Biochemist: The target is an ATP-binding protein from Treponema.

Target sequence: MIPENIVQAFIQNISLIKQGQFNDFVSRTRDVFDARLMSYTSRTQNWLLSAVIGEIGANTFDHNFSFSSDVPKGVFCDFGSDYIYICDFGAGLRNTLSRVIKSIEDDEVAIKTAFTQPISGRAPELRGNGLKFVISSVVENKWNLFYQSGNAVCNADETGYTFGTSSYNHDGCFCILSCKEN

Starting minibinder: MKKKKKKKTIKKKIDELQKFFQELYEEVKEAYDNGEITEEELRELLKELFKLMREIFRDIFDRNQ

Folding the sequences together gives this model.
């Protein structure tokens, strides 16, 4: 499981990212994000991990950020040796899923739906279920994941995954991923 | 028991695909290093390889859920 102190430290960094710090880690376009992910993959030779990171980061580029310029546009991604951090300030899971699925009443329903339900059968214009693939891969490979959108949280490790809530509300999505092989 | 056998088959498929994508990546890079393709062709081929890789991994997990 991603340690709580790592999560809280990153939440502090999110406010610095919002203020325009760490811009070198921000990919403004899908092409830039994909190029950085390709470079990471050439170093690690872990193609499944690359697919997982790609699915986590991809949703940002389907939606424009607000006309407000007080947050970075694009996806922040730090390919750390111990932890991979992915963060955006986009629409978030609730807003994204509500466009195509009528039963999304809050953030917790949104995150549960995104990670557990076959979305293609419920939303024909969405191909596959990228986050269901993500969580399955995390559990199968004994990786560790923390994912948050709005006030809803998913934690995953080798034993499975759980959902909960947070007192921190994140407008958008962020994720912390650790590849701990045992 | 059926569940355990299915999991081992999926893991084998994933391992085989990772080897396949690594070999393709190395062949594309070798073609670039040997001057057989341009930098623009390299970028386009790698972009298509990663797009295909993600589609295949997602499809395998979707079909075996």
């Amino acid at each position: 499981m991603i340690p709580e102190n790592i999560v809280q430290a990153f939440i502090q960094n999110i406010s610095l990212i919002k203020q325009g710090q760490f811009n070198d880690f921000v990919s403004r376009t899908r092409d830039v994000f994909d190029a950085r992910l390709m470079s990471y993959t050439s170093r690690t030779q872990n193609w499944l991990l690359s697919a997982v990171i790609g699915e986590i980061g991809a949703n940002t580029f389907d939606h424009n950020f607000s006309f407000s310029s007080d947050v970075p546009k694009g996806v922040f991604c730090d390919f750390g040796s111990d932890y991979i951090y992915i963060c955006d300030f986009g629409a978030g899971l609730r807003n994204t899923l509500s466009r195509v699925i009528k039963s999304i009443e809050d953030d917790e329903v949104a995150i549960k739906t995104a990670f557990t339900q076959p979305i293609s059968g419920r939303a024909p214009e969405l191909r596959g279920n990228g986050l269901k693939f993500v969580i399955s891969s995390v559990v199968e490979n004994k990786w560790n994941l923390f994912y948050q959108s709005g006030n809803a949280v998913c934690n995953a490790d080798e034993t499975g995954y759980t959902f909960g809530t947070s007192s921190y509300n994140h407008d958008g999505c962020f994720c912390i991923l650790s590849c701990k092989e045992n | 028991m059926k569940k355990k056998k299915k999991k081992k088959t999926i893991k084998k498929k994933i391992d085989e695909l990772q080897k396949f994508f690594q070999e393709l990546y190395e062949e594309v890079k070798e073609a670039y290093d040997n001057g057989e393709i341009t930098e623009e062709e390299l970028r386009e081929l790698l972009k298509e390889l990663f797009k295909l890789m993600r589609e295949i991994f997602r499809d395998i997990f979707d079909r075996n859920q």

Structural biologist: All the structures and binding effects we discuss are computed estimates, and none has been tested experimentally.

Biochemist: The first candidate changes the binder's Gln18 to Asn and Arg43 to Phe. What happens?

Structural biologist: Predicted affinity is higher, and this becomes the reference, the design that further mutations build on. In helix 1, Asn18 keeps glutamine's hydrogen bonds to the backbone of target Trp47 and Leu48. In helix 2, Arg43 has no steady partner, whereas Phe43 lies against target Asp31, Ala35 and Met38. Covering that partly nonpolar patch plausibly helps, though the two mutations' effects cannot be separated.

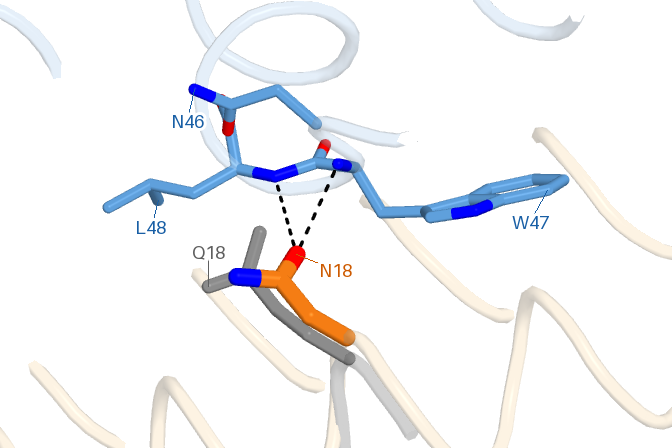
Gln18 to Asn beside target Trp47 and Leu48, with the old side chain gray, the new one orange and target residues blue. These views use one predicted model apiece and draw its polar contacts as dashes; some don't hold up in repeat predictions, and the text doesn't count them.

Biochemist: What about Met53 to Tyr with Arg58 to Asn, both in helix 2?

Structural biologist: Predicted binding is greatly reduced, and the binder cannot be placed reliably. In the reference, Met53 fits against target Trp47, Ser50 and Ala51, while Arg58 forms a salt bridge with target Glu55. Tyrosine may be too bulky for that spot, and the short, neutral asparagine cannot replace the charge pair.

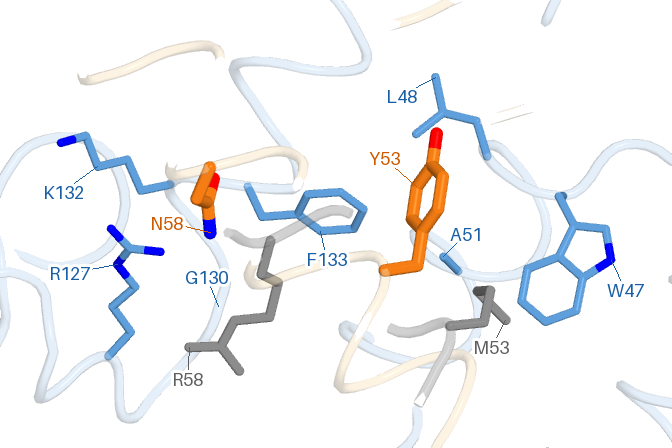
Met53 to Tyr and Arg58 to Asn, with target Trp47, Ala51, Arg127 and Phe133.

Biochemist: And Leu49 to Lys with Arg54 to Glu?

Structural biologist: This is expected to be a far weaker binder, with no dependable bound arrangement. The reference's Leu49 touches target Trp47, and its Arg54 pairs with target Glu55. I infer that losing a nonpolar contact, setting acid against acid, or both, disrupts helix 2's binding face.

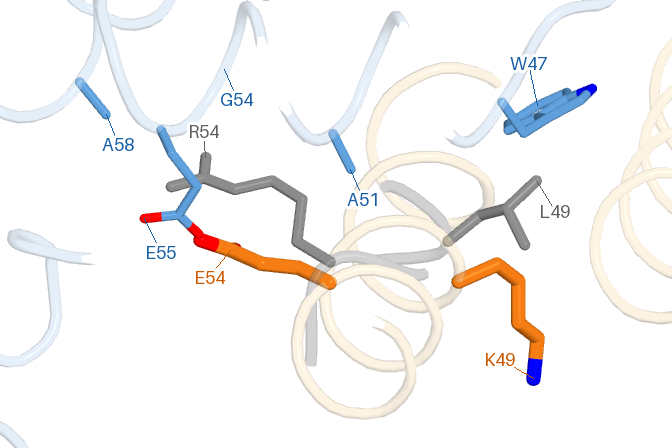
Arg54 to Glu and Leu49 to Lys, overlaid on the reference pose near target Trp47 and Glu55.

Biochemist: How does Phe50 to Trp fare alongside Arg58 to Glu?

Structural biologist: Predicted affinity is much lower. Phe50, midway along helix 2, nestles among target Met38, Thr41 and Trp47. The larger tryptophan meets target Met38 and Gly54 instead, and binder Phe43, Leu46 and Lys47 all lose touch with that methionine. Glu58 still reaches target Phe133 but forfeits the salt bridge. Either change could be costly.

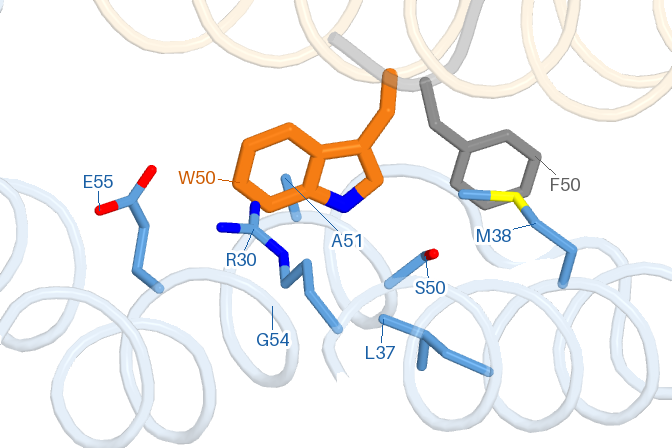
Phe50 to Trp near target Leu37, Met38 and Gly54.

Biochemist: Suppose we change Phe43 to Leu and Phe50 to His.

Structural biologist: Predicted binding is sharply reduced. Leu43 only grazes target Ala35, giving up most of the patch the ring covers. His50 sits against target Asp34, Leu37 and Met38, without phenylalanine's contacts to Thr41 and Trp47. A shorter side chain and a more polar ring probably cover this surface less well.

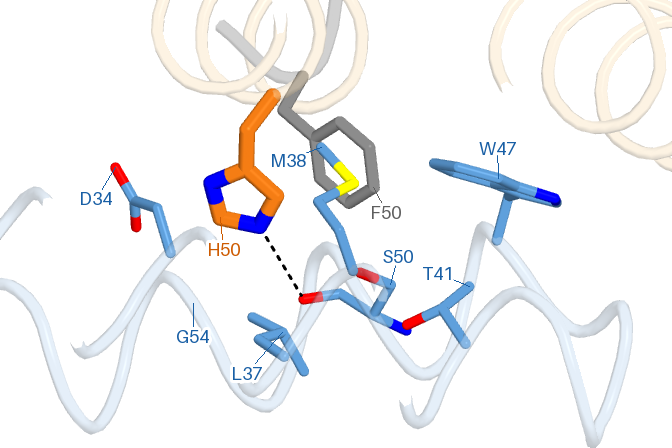
Phe50 to His with target Asp34, Leu37, Met38 and Trp47.

Biochemist: What comes of returning Phe43 to Arg while changing Phe57 to Leu?

Structural biologist: A much weaker binder is expected. Arg43 again finds no steady partner. Further along helix 2, Phe57 spans target Trp47, Leu48, Ala51 and Phe133, but leucine reaches only Leu48 and Phe133. It is still hydrophobic, yet may be too small to bridge the site.

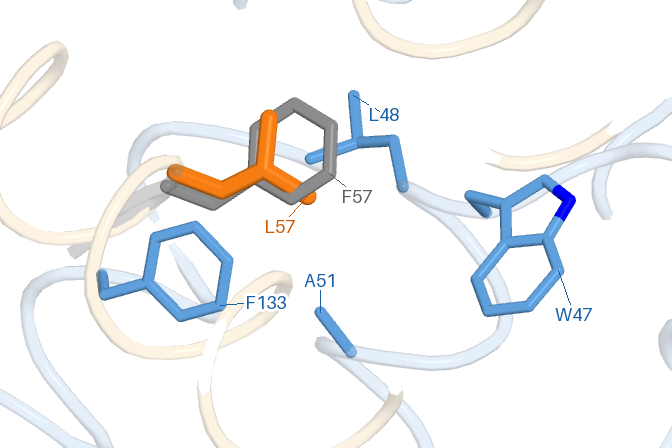
Phe57 to Leu among target Trp47, Leu48, Ala51 and Phe133.

Biochemist: How about Ile10 to Leu with Met53 to Val?

Structural biologist: Predicted binding is improved, so both mutations join Asn18 and Phe43 in the reference. Leu10, in helix 1, rests on target Glu140 as isoleucine does. Val53 keeps target Trp47 but gives up Ser50 and Ala51, while binder Phe50 gains target Leu37. A compact residue might let the helix settle better, but the contacts do not clearly explain the gain or say which mutation supplies it.

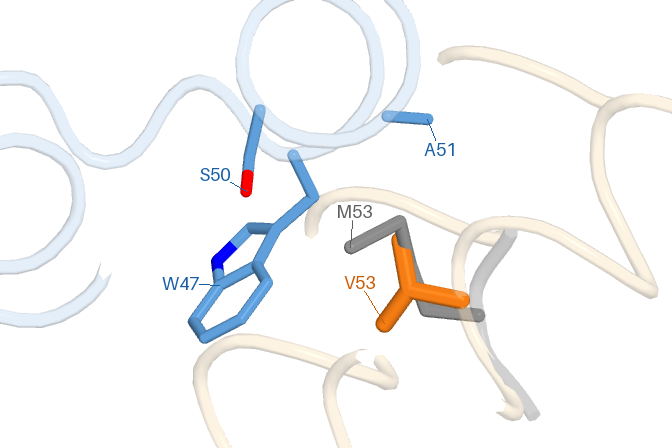
Met53 to Val beside target Trp47, Ser50 and Ala51.

Biochemist: What do Lys12 to Arg and Glu40 to Lys do?

Structural biologist: Predicted affinity is about the same, and the reference stays. Neither position has a steady target contact before or after, which probably explains why even a charge reversal is tolerated.

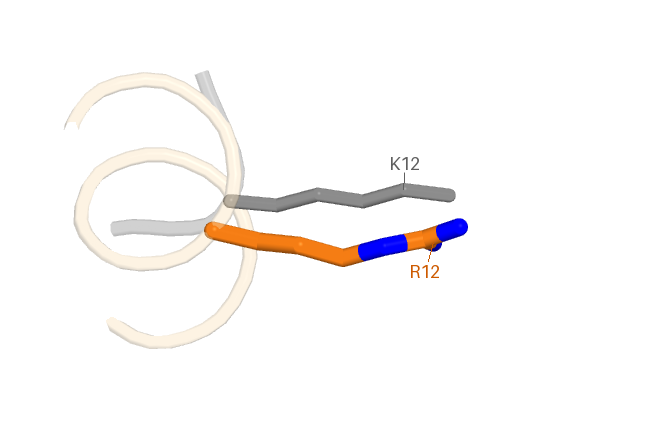
Lys12 to Arg, with no target residue close enough to show.

Biochemist: And if Glu40 to Lys is paired with Lys8 to Glu?

Structural biologist: Predicted binding is essentially unchanged. These swaps reverse a charge on each helix, but old and new side chains alike stay out of the interface.

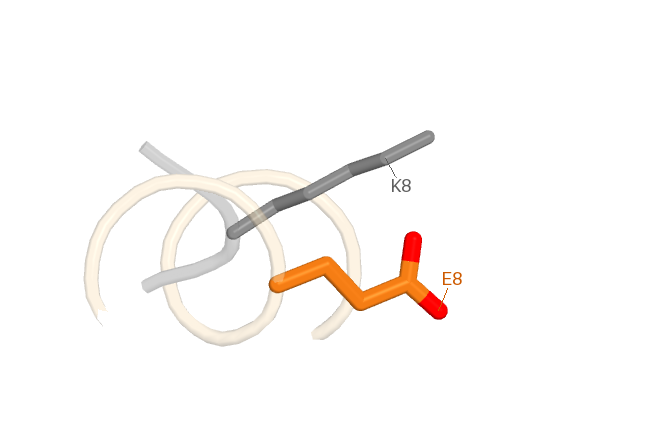
Lys8 to Glu, with no target residue within drawing range.

Biochemist: Take Lys12 to Arg again, now with Ile56 to Thr.

Structural biologist: It is expected to bind about as well as the reference. Neither position engages the target in either form. Although position 56 adjoins binder Phe57, it appears to accept a smaller, more polar residue.

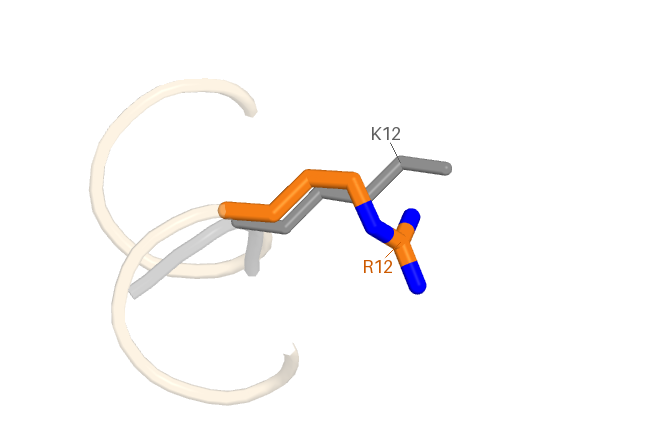
The binder's Lys12 to Arg mutation, with no target residue nearby.

Biochemist: What follows from Arg54 to Ala with Phe57 to Ile?

Structural biologist: Predicted affinity is far lower, and the binder's placement becomes uncertain. In the reference, Arg54 lies along target Ala51, Gly54 and Glu55, next to the hydrophobic site occupied by binder Phe57. Alanine lacks arginine's reach and isoleucine lacks the broad ring, so the pair probably strips too much packing from helix 2.

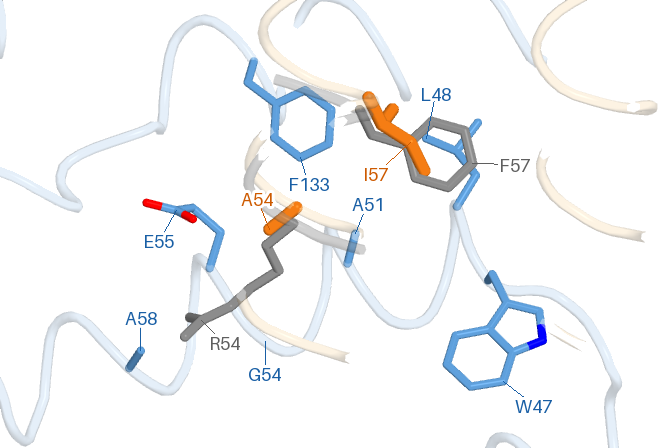
Phe57 to Ile and Arg54 to Ala, with target Trp47, Ala51, Glu55 and Phe133.

Biochemist: How does the candidate with Gln22 to Ile and Gln65 to Tyr compare?

Structural biologist: Predicted affinity is little changed, so neither is kept. In helix 1, Ile22 still touches target Gln45 but cannot make glutamine's hydrogen bond to Trp47. At the binder's tail, Gln65 hydrogen-bonds to target Lys132; Tyr65 does so through its backbone, while also touching target Ser136 and bonding to Glu140. The gains and losses may cancel, or each may matter little.

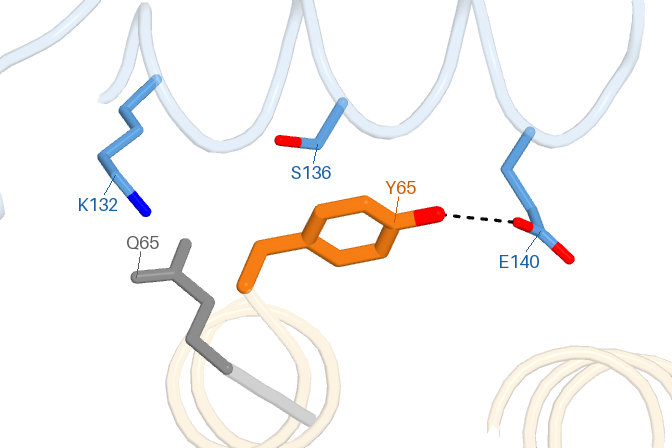
Gln65 to Tyr near target Lys132, Ser136 and Glu140.

Biochemist: What about Phe21 to Tyr and Phe61 to Gln?

Structural biologist: Predicted binding is greatly reduced. Either ring at position 21 in helix 1 meets target Trp47. Phe61, late in helix 2, covers target Leu48, Phe133, Ser136, Ser137 and Glu140, whereas glutamine manages only contact with Phe133 and a hydrogen bond to Ser137. That lost coverage is the likelier cause, although tyrosine's added hydroxyl could contribute.

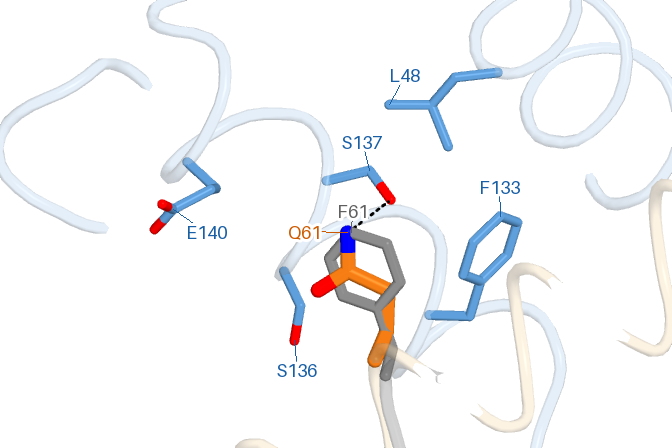
Phe61 to Gln with target Leu48, Phe133, Ser137 and Glu140.

Biochemist: And Phe21 to Ile together with Phe57 to Glu?

Structural biologist: This candidate is expected to be a much weaker binder. Ile21 still reaches target Trp47, but Glu57 loses both that residue and target Ala51. It also brings a carboxylate against target Leu48 and Phe133, which presumably offer little compensation for displaced water. Binder Asn18 loses its bond to the target's Trp47 backbone as well.

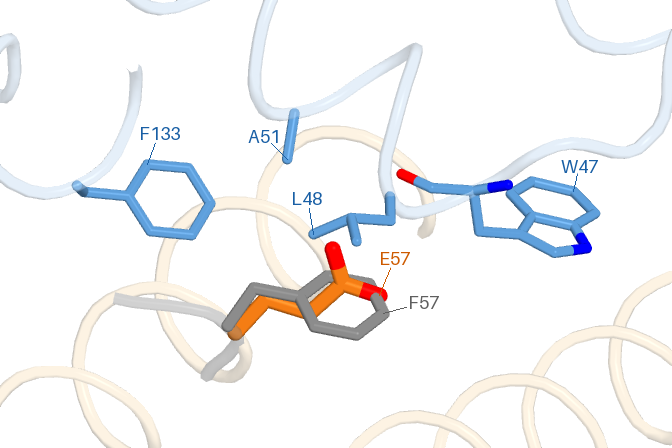
Phe57 to Glu amid target Trp47, Leu48, Ala51 and Phe133.

Biochemist: What happens with Phe43 to Leu and Phe57 to Met?

Structural biologist: Predicted affinity is lower, though the drop is less severe than for the other candidates altering position 57. Flexible, nonpolar methionine retains target Trp47, Leu48, Ala51 and Phe133, which may soften the loss. Leu43 makes no lasting contact, and binder Lys47 slips off target Met38. The cost could lie there or in methionine's different shape.

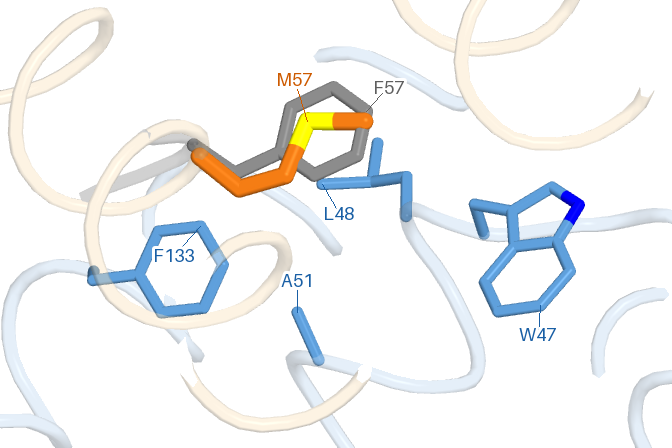
Phe57 to Met with target Trp47, Leu48, Ala51 and Phe133.

Biochemist: How about Lys11 to Gln and Val28 to Arg, both in helix 1?

Structural biologist: Predicted binding is about the same. Lys11 only brushes target Glu140, and glutamine is similarly tentative with target Glu140 and Asn141. Position 28 has no steady partner as valine or arginine, so both sites look peripheral.

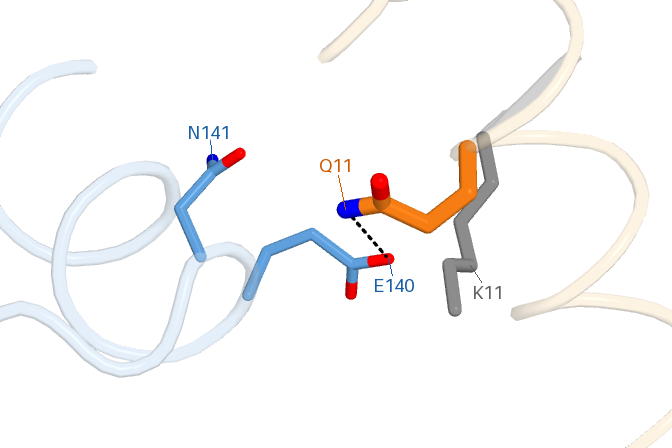
Lys11 to Gln near target Glu140 and Asn141.

Biochemist: What if Phe50 to Trp is combined with Gln65 to Tyr?

Structural biologist: A weaker binder is expected. Trp50 trades target Thr41 and Trp47 for Asp34 and Gly54, and binder Phe43 and Leu46 again lose target Met38. Tyr65 repeats the contacts it makes in the neutral candidate with Ile22. That points to tryptophan's bulk unsettling its neighbors, though it is never tried alone.

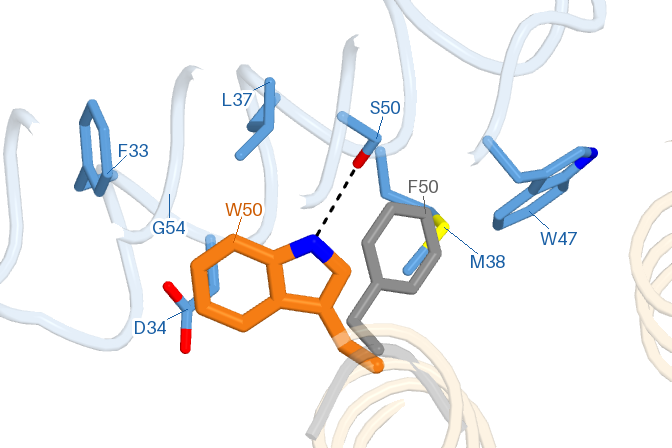
Phe50 to Trp among target Asp34, Leu37, Met38, Trp47 and Gly54.

Biochemist: And Tyr25 to Met with Gln65 to Ser?

Structural biologist: Predicted affinity holds roughly steady, and the reference stays. Met25 preserves tyrosine's contacts from helix 1 to target Ser42 and Trp47, and Ser65 still hydrogen-bonds to target Lys132. Binder Lys29 gains a hydrogen bond to target Ser42 as binder Gln22 loses its bond to target Trp47, perhaps an even exchange.

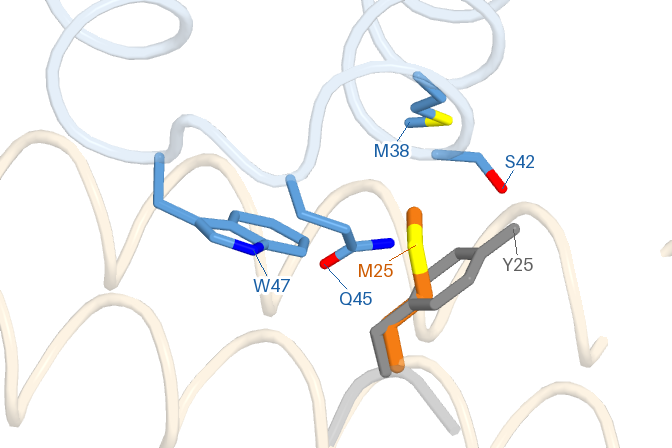
Tyr25 to Met beside target Met38, Ser42, Gln45 and Trp47.

Biochemist: Which design comes out best overall?

Structural biologist: The one carrying Ile10 to Leu, Gln18 to Asn, Arg43 to Phe and Met53 to Val. Its predicted affinity is far higher than the starting design's, and its interface is modeled with confidence.

Final sequence: MKKKKKKKTLKKKIDELNKFFQELYEEVKEAYDNGEITEEELFELLKELFKLVREIFRDIFDRNQ

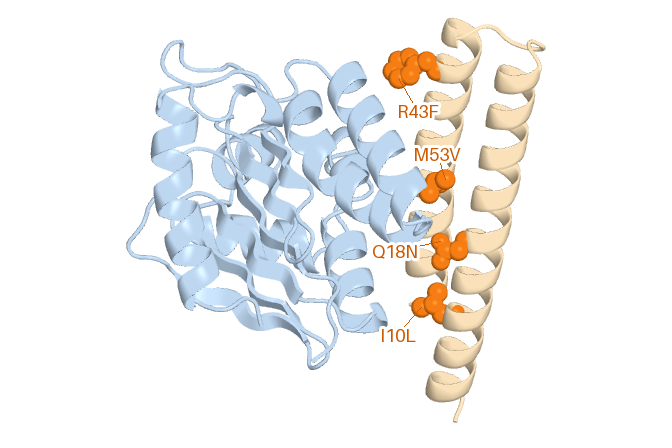
The whole final complex, with the target pale blue, the binder pale orange and side chains that differ from the start as orange spheres.

Biochemist: So what does this target want from a binder?

Structural biologist: The predictions favor a row of phenylalanines along helix 2, although paired mutations make each individual role an inference. Binder Phe43 and Phe50 cover the patch around target Met38, binder Phe57 bridges target Trp47 and Phe133, and binder Phe61 extends that cover toward target Ser137. Around the target's Trp47, the favored binder offers nonpolar residues at 21 and 49, a compact one at 53, and Asn18 to bond with the backbone. Arginines at 54 and 58 suit the area around target Glu55, supplying both reach and positive charge.

The predictions argue against acids at binder positions 54, 57 and 58, smaller or polar replacements for those helix 2 phenylalanines, and bulkier rings at 50 or 53. They leave more freedom at the binder's edge positions 11, 22, 25 and 65, and at 8, 12, 28, 40 and 56, which lie outside the interface.